The binder covers a surface of strands, with neighbouring loops and helical segments, on a putative beta-lactamase-inhibitor-like PepSY-like domain-containing protein.

Target sequence: MKNVLLLFVFLCSGYLMAQEGIAMKEVVTPPEVVRFAFEKQYPNKTAVWAMEYVGDDNDEMRYEAKFNLTTKTKALSVYDNLGNLKATETQIPLSQLPPKAQAYLKQNYPAKAIREIAIVVDDKNKTTYEVGIEKKTKFYDVVFDKNGGFDVIIQKD

The binder is a nanobody, with this starting sequence: QVQLVESGGGLVQPGGSLRLSCAASGFTFHLRHMNWVRQPPGKGLEWVSGILPGDVIKTYADSVEGRFTIIRDNDKKMVYLQMTSLKTEDTAVYYCAREWFPGDDGGPEGQGVEGQGTQVTVSS

Here is the predicted structure of the unmutated complex.
Amino acid sequence: MKNVLLLFVFLCSGYLMAQEGIAMKEVVTPPEVVRFAFEKQYPNKTAVWAMEYVGDDNDEMRYEAKFNLTTKTKALSVYDNLGNLKATETQIPLSQLPPKAQAYLKQNYPAKAIREIAIVVDDKNKTTYEVGIEKKTKFYDVVFDKNGGFDVIIQKD
Amino acid sequence: QVQLVESGGGLVQPGGSLRLSCAASGFTFHLRHMNWVRQPPGKGLEWVSGILPGDVIKTYADSVEGRFTIIRDNDKKMVYLQMTSLKTEDTAVYYCAREWFPGDDGGPEGQGVEGQGTQVTVSS
Repeated sequence: MKNVLLLFVFLCSGYLMAQEGIAMKEVVTPPEVVRFAFEKQYPNKTAVWAMEYVGDDNDEMRYEAKFNLTTKTKALSVYDNLGNLKATETQIPLSQLPPKAQAYLKQNYPAKAIREIAIVVDDKNKTTYEVGIEKKTKFYDVVFDKNGGFDVIIQKD
Repeated sequence: QVQLVESGGGLVQPGGSLRLSCAASGFTFHLRHMNWVRQPPGKGLEWVSGILPGDVIKTYADSVEGRFTIIRDNDKKMVYLQMTSLKTEDTAVYYCAREWFPGDDGGPEGQGVEGQGTQVTVSS
């Protein structure tokens, strides 16, 4: 039951610029079936691949294709080991977060602590927002539901 | 087996309104960015509008912002373009597209269009 929430918490690895030290996921070469799935969807894009284990027992593999959707917008596509698309993550500006999430961030963090922000949609059509926070060399993901309600904070280091 | 079928185009006068529709099949619709692109007479493709997978985040080219609205219905696998205050320069064939990837210079990259498009003609 709780493994669905854990899956989404680990997908916001897109906080890479200020959080390059927390991009602790292995850079990998994906299986061919996964690479082909990405190339079919994005024939002219080049991804940097990472892998993580998810699920209650950390026994489900996920491959993450990080790429530039445009020169200004980073994206991440998440596949299982069979090449099925499980989630997408797209970088968005702070102004595109729900107002409730914007208010929470303003109340709890200085602006300079806020790193990359993303909208995440999974294969069950669940939407969340993930916000990278760097505070005193520690990195966190703050997760909001689709209405901007606070859900969870995950420490990445 | 991907299909994108555009409809709803027509002849309208300047200042008029029109609603374009796009029926999608053959892919996981709700996980994809959906876009409208257009091809004016004698010109290349230009991006018009996009909508991210969550159906909330919408983007528009400067030339149409405030006049056009993109809408998606994930249950029906439909994308719409509501156009108002139409101008003669909006005359084009309109296509819906999955993740459209213009280059930094604003040109289309890679995939091209997948549907037949729908003609919009704005003429006085």

All structures and binding outcomes here are a computer model's predictions, not measurements. Residues are numbered sequentially along each chain rather than by an antibody scheme.

At the start, the binder's first recognition loop, CDR1, rests L31 against target L85, A87 and V121. CDR2 meets target T90, Q96 and V121, while CDR3 reaches target Y42, P43, L69 and T71. Each step mutates the parent, the best design so far, and is compared with it.

## Step 1: L52R

What happens when L52R puts a charge into CDR2? The model finds the variant less likely to bind, and the parent stays. Binder L52 rests against T90 on a target strand, whereas the arginine variant cannot be placed reliably. A long, charged side chain probably suits this spot less well than leucine.

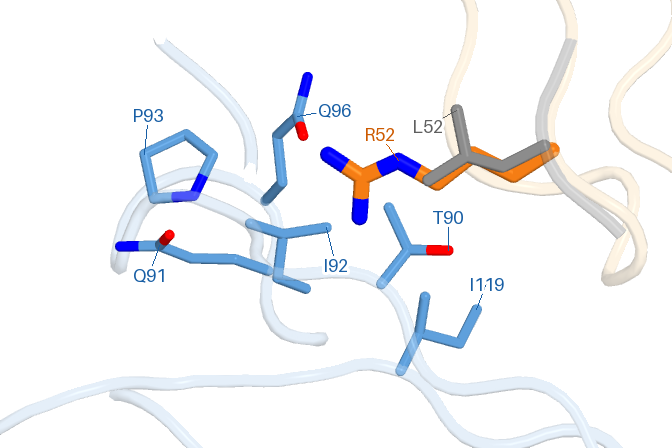
L52R laid onto the parent's pose, with the old side chain gray, the new one orange and target residues, including T90 and I92, blue. Only one of the repeated predictions is pictured each time, with dashes for its possible hydrogen bonds; the text counts only contacts that most of the models share.

## Step 2: E99K

How does reversing a CDR3 charge with E99K fare? Binding becomes less likely by the model, so glutamate remains. Binder E99 lies against target Y42 and hydrogen-bonds to it. The lysine variant has no dependable pose, plausibly in part because lysine cannot accept a hydrogen bond as glutamate does.

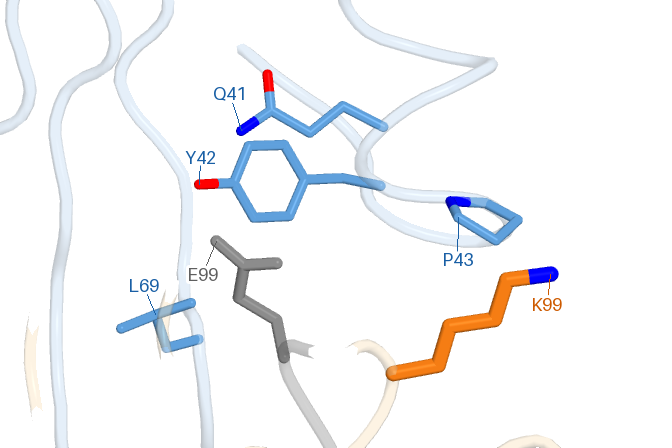
E99K beside target Q41, Y42, P43 and L69.

## Step 3: D104S

Does D104S, further along CDR3, make a difference? The variant is predicted to be about as likely to bind, and it is not kept. Binder D104 touches and hydrogen-bonds to target T71, while serine makes no lasting contact. That bond appears to contribute little.

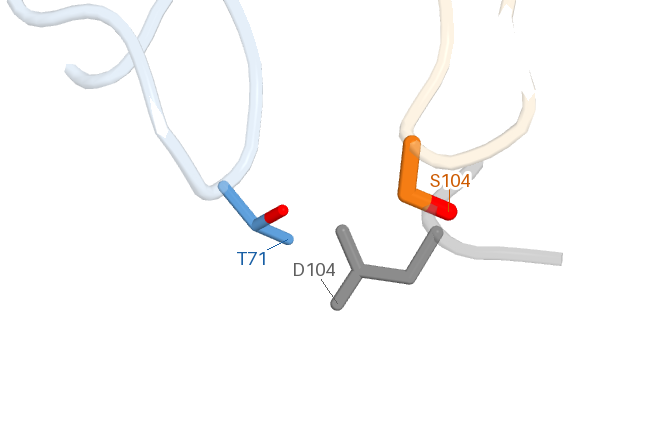
D104S near target T71.

## Step 4: D104F

What if D104F puts an aromatic ring there instead? By the model, this design is far more likely to bind, and it becomes the parent. Binder residue 104 leaves target T71 to lie against I92, P93 and Q96, where the ring probably buries nonpolar surface.

Other contacts shift too. Binder R32 gains a hydrogen bond to the backbone of target Q41 and contact with Y42, and binder E99 replaces Q111 against target P43.

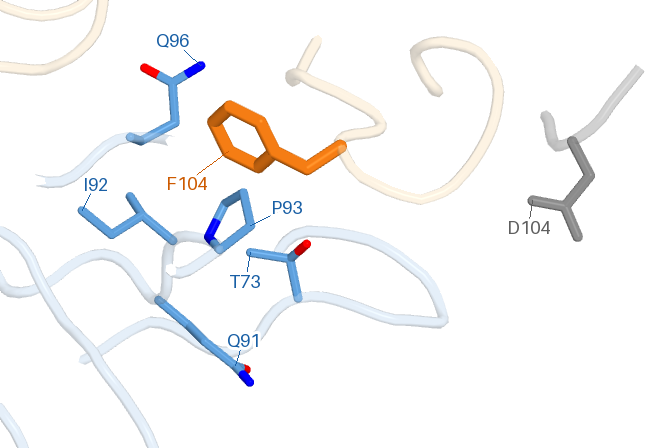
D104F near target I92, P93 and Q96, with the old binder laid onto the new pose.

## Step 5: F104H

How does a different ring, F104H, compare? It leaves the design far less likely to bind in the model, and F104 stays. Phenylalanine covers target I92, P93 and Q96, but no trustworthy pose emerges with histidine. The smaller, more polar ring seems a poor match for this largely nonpolar patch.

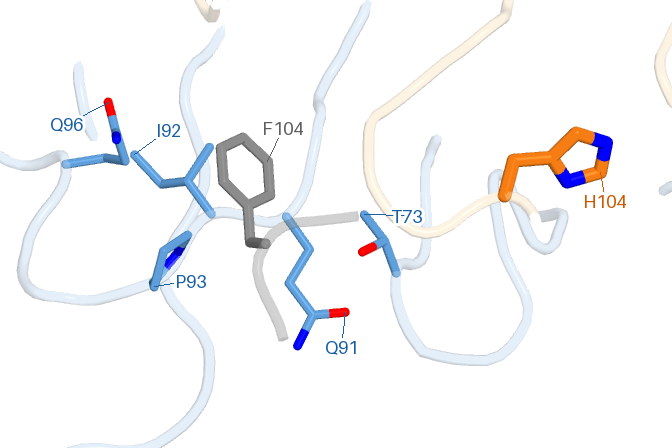
F104H laid onto the parent's pose, near target I92, P93 and Q96.

## Step 6: I57V

What follows when I57V trims one carbon from CDR2? Predicted binding is far less likely, so isoleucine is retained. In the parent, binder I57 nestles against target I92, Q96 and I119, sharing a patch with binder F104. The valine variant's placement is uncertain, but the result suggests that isoleucine's extra reach matters.

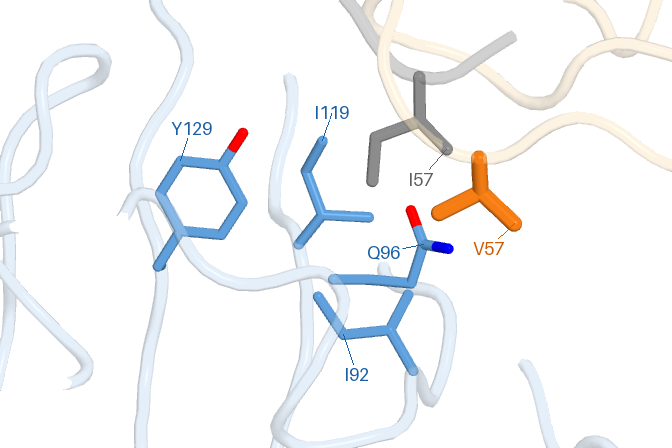
I57V with target I92, Q96, I119 and Y129.

## Step 7: F101E

What does F101E, an acid for a ring in CDR3, do? The model makes this variant far less likely to bind, and it is dropped. Binder F101 contacts target Y42, K45 and L69, while the variant finds no reliable pose. Even with that lysine nearby, burying a charge among nonpolar groups is probably costly.

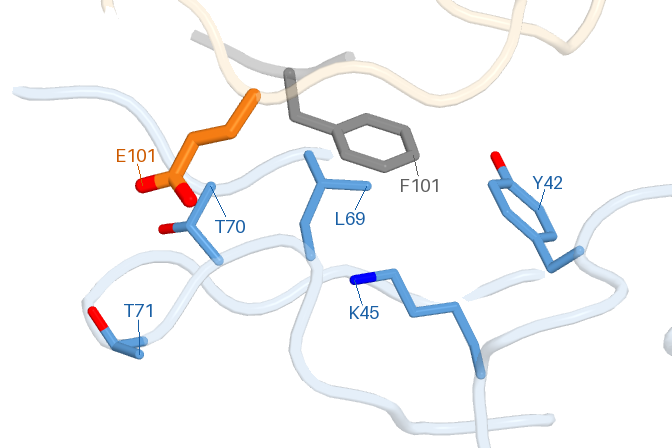
F101E laid onto the parent's pose, near target Y42, K45 and L69.

## Step 8: F101I

And if the replacement is nonpolar, as in F101I? This design is also far less likely to bind, by the model, and F101 remains. Isoleucine keeps target L69 and adds T70, but loses Y42 and K45. Binder E109 also loses its hold on target T70 and T71, and new contacts with target Q41 and T88 do not compensate. A broad aromatic ring seems to matter beyond hydrophobicity alone.

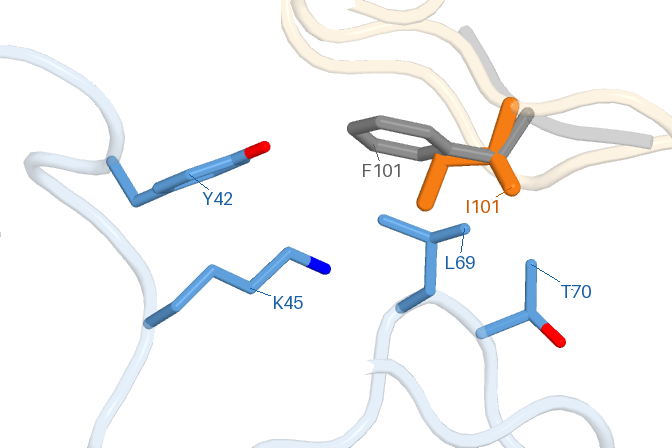
F101I with target Y42, K45, L69 and T70.

## Step 9: R32Q

What comes of removing a CDR1 charge with R32Q? The design is more likely to bind, according to the model, and the mutation joins D104F in the parent. Binder R32 hydrogen-bonds to the backbone of target Q41, whereas glutamine bonds to its side chain, and both touch target Y42.

The shorter, neutral residue may let the loop settle better. Binder H33 gains a hydrogen bond to target Y42, and target T88 gains one from the binder's L31 backbone, plus contact with binder P53.

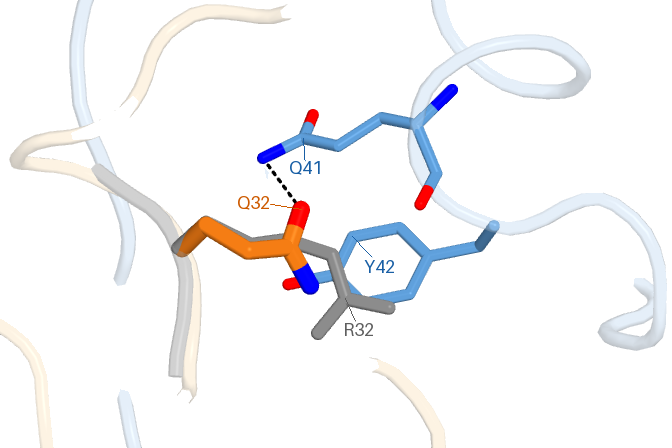
R32Q beside target Q41 and Y42.

## Step 10: F104G

How does the design respond when F104G removes a side chain? Its modelled chance of binding falls sharply, and the parent stands. Glycine keeps none of the ring's contacts with target I92, P93 and Q96. Binder E109 also parts from target T70 and T71, suggesting a wider disturbance of CDR3.

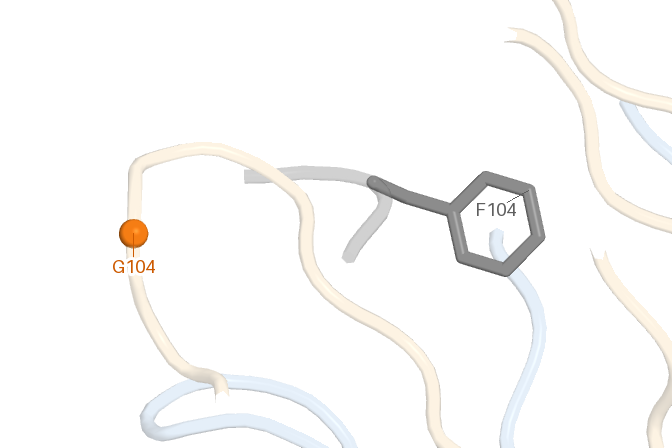
F104G with the old binder laid onto the new pose and no target residue close enough to draw.

## Step 11: L52H

What is the effect of L52H in CDR2? Binding is far less likely in the model, so leucine stays. Either residue touches target T90, but with histidine, binder F104 loses target I92 and P93. Binder H33 also gives up its bond to target Y42 while settling against T90. The polar ring may fit in a way that displaces its neighbours.

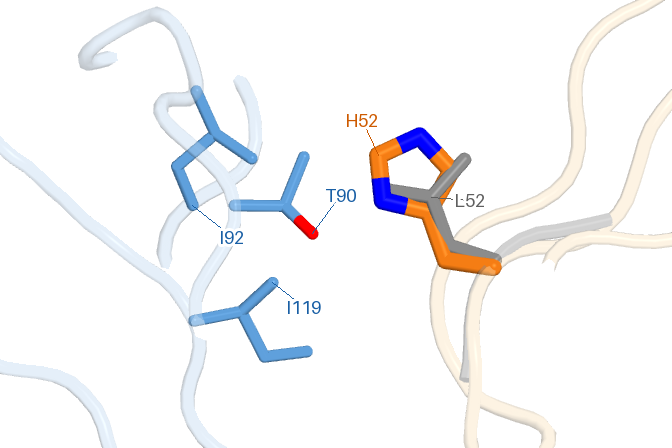
L52H with target T90, I92 and I119.

## Step 12: F101Y

Does adding a hydroxyl through F101Y matter? The model finds binding about equally likely, and the parent is unchanged. Binder F101 now touches only target L69, while tyrosine also reaches Y42 and K45. Binder Q111 gains target N44, but binder H33 loses its bond to target Y42. Either aromatic ring appears to serve.

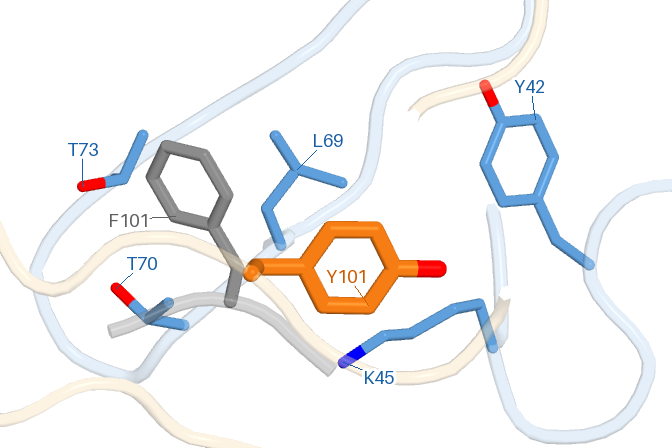
F101Y near target Y42, K45 and L69.

## Step 13: F104L

How does an aliphatic side chain, F104L, compare with the ring? It is about as likely to bind, by the model, and the parent keeps F104. Leucine holds target I92 but not P93 or Q96, and binder Q111 picks up target N44. Reaching this patch with a nonpolar group seems more important than aromaticity.

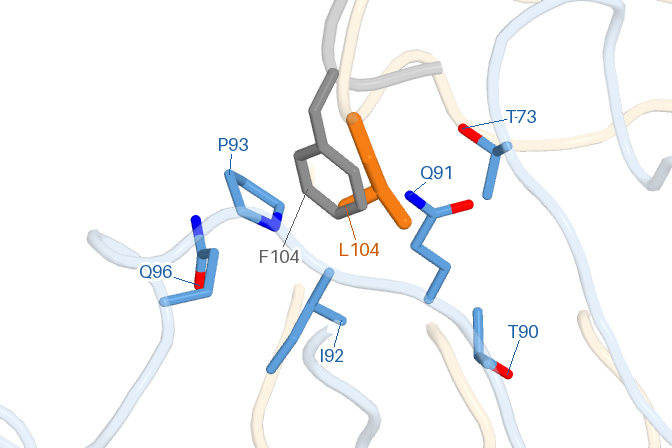
F104L near target I92, P93 and Q96.

## Step 14: F104P

What about proline, with F104P? The prediction is a design far less likely to bind, which is set aside. Proline has no stable contact to replace those with target I92, P93 and Q96, and binder E109 loses target T70 and T71. Its short reach and constrained backbone may both contribute.

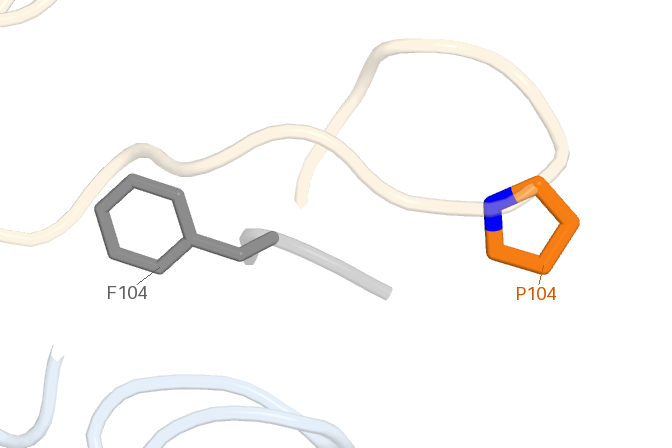
F104P with the old binder laid onto the new pose and no target residue within drawing range.

## Step 15: F104V

Where does F104V fall? By the model, it is less likely to bind, so phenylalanine stays. Valine loses the contacts with target I92, P93 and Q96, presumably because it is too short. Binder E109 keeps its contacts, which may explain a milder setback than with glycine or proline.

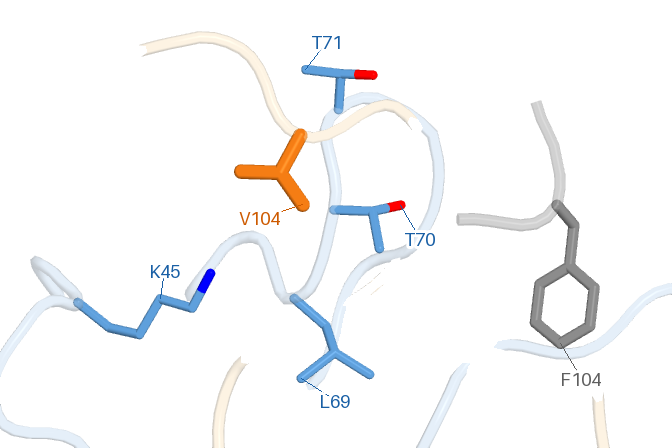
F104V near target K45, L69, T70 and T71, with the old binder laid onto the new pose.

## Step 16: H33V

What happens when H33V puts a small nonpolar residue in CDR1? The model finds the design more likely to bind, and the mutation is kept. Binder H33 hydrogen-bonds to target Y42 and T90 and touches L69, whereas valine has no persistent contact.

Binder F101 gains target T90 and binder F27 gains target Q41, while binder G26 and L31 lose backbone bonds to target K40 and T88, respectively. These contacts do not clearly explain the gain, though valine may make room for binder F101.

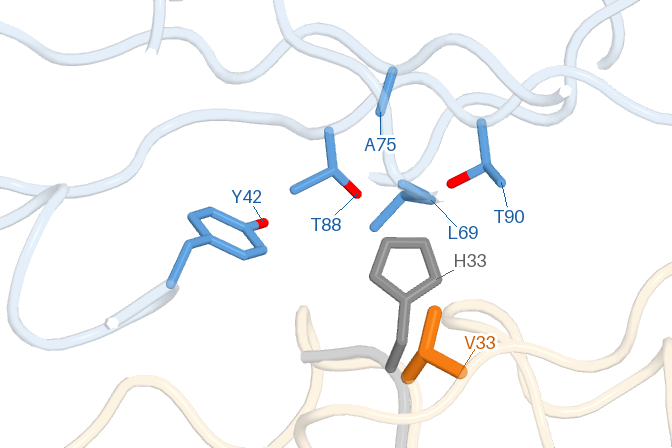
H33V near target Y42, L69, T88 and T90.

## The resulting design

The best design carries R32Q/H33V/D104F and is far more likely to bind than the starting nanobody, by the model.

Final sequence: QVQLVESGGGLVQPGGSLRLSCAASGFTFHLQVMNWVRQPPGKGLEWVSGILPGDVIKTYADSVEGRFTIIRDNDKKMVYLQMTSLKTEDTAVYYCAREWFPGFDGGPEGQGVEGQGTQVTVSS

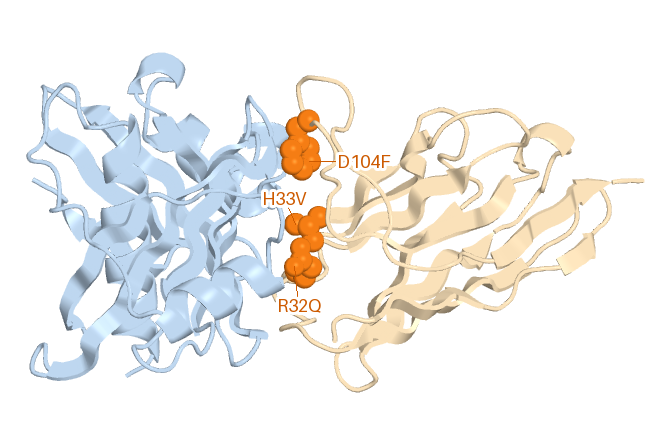
The final complex, with the target pale blue, the binder pale orange and the side chains that differ from the start as orange spheres.

## What this target wants

The predictions favor nonpolar coverage of the target patch formed by I92, P93, Q96 and I119, using isoleucine at binder position 57 and phenylalanine or leucine at 104. They also favor phenylalanine or tyrosine at 101 against target L69, leucine at 52 against target T90, and valine over histidine at 33. Along target residues 41 to 44, they prefer glutamine at binder position 32 and glutamate at 99, both able to accept hydrogen bonds. Binder H30, L31, R98 and E109 also support the final interface, though no step mutates them.

The predictions argue against arginine or histidine at binder position 52, shortening 57, lysine at 99, giving up the ring at 101, and short or polar residues at 104. Side-chain fit appears to matter more than keeping every hydrogen bond, since those of binder D104 and H33 are given up at no predicted cost.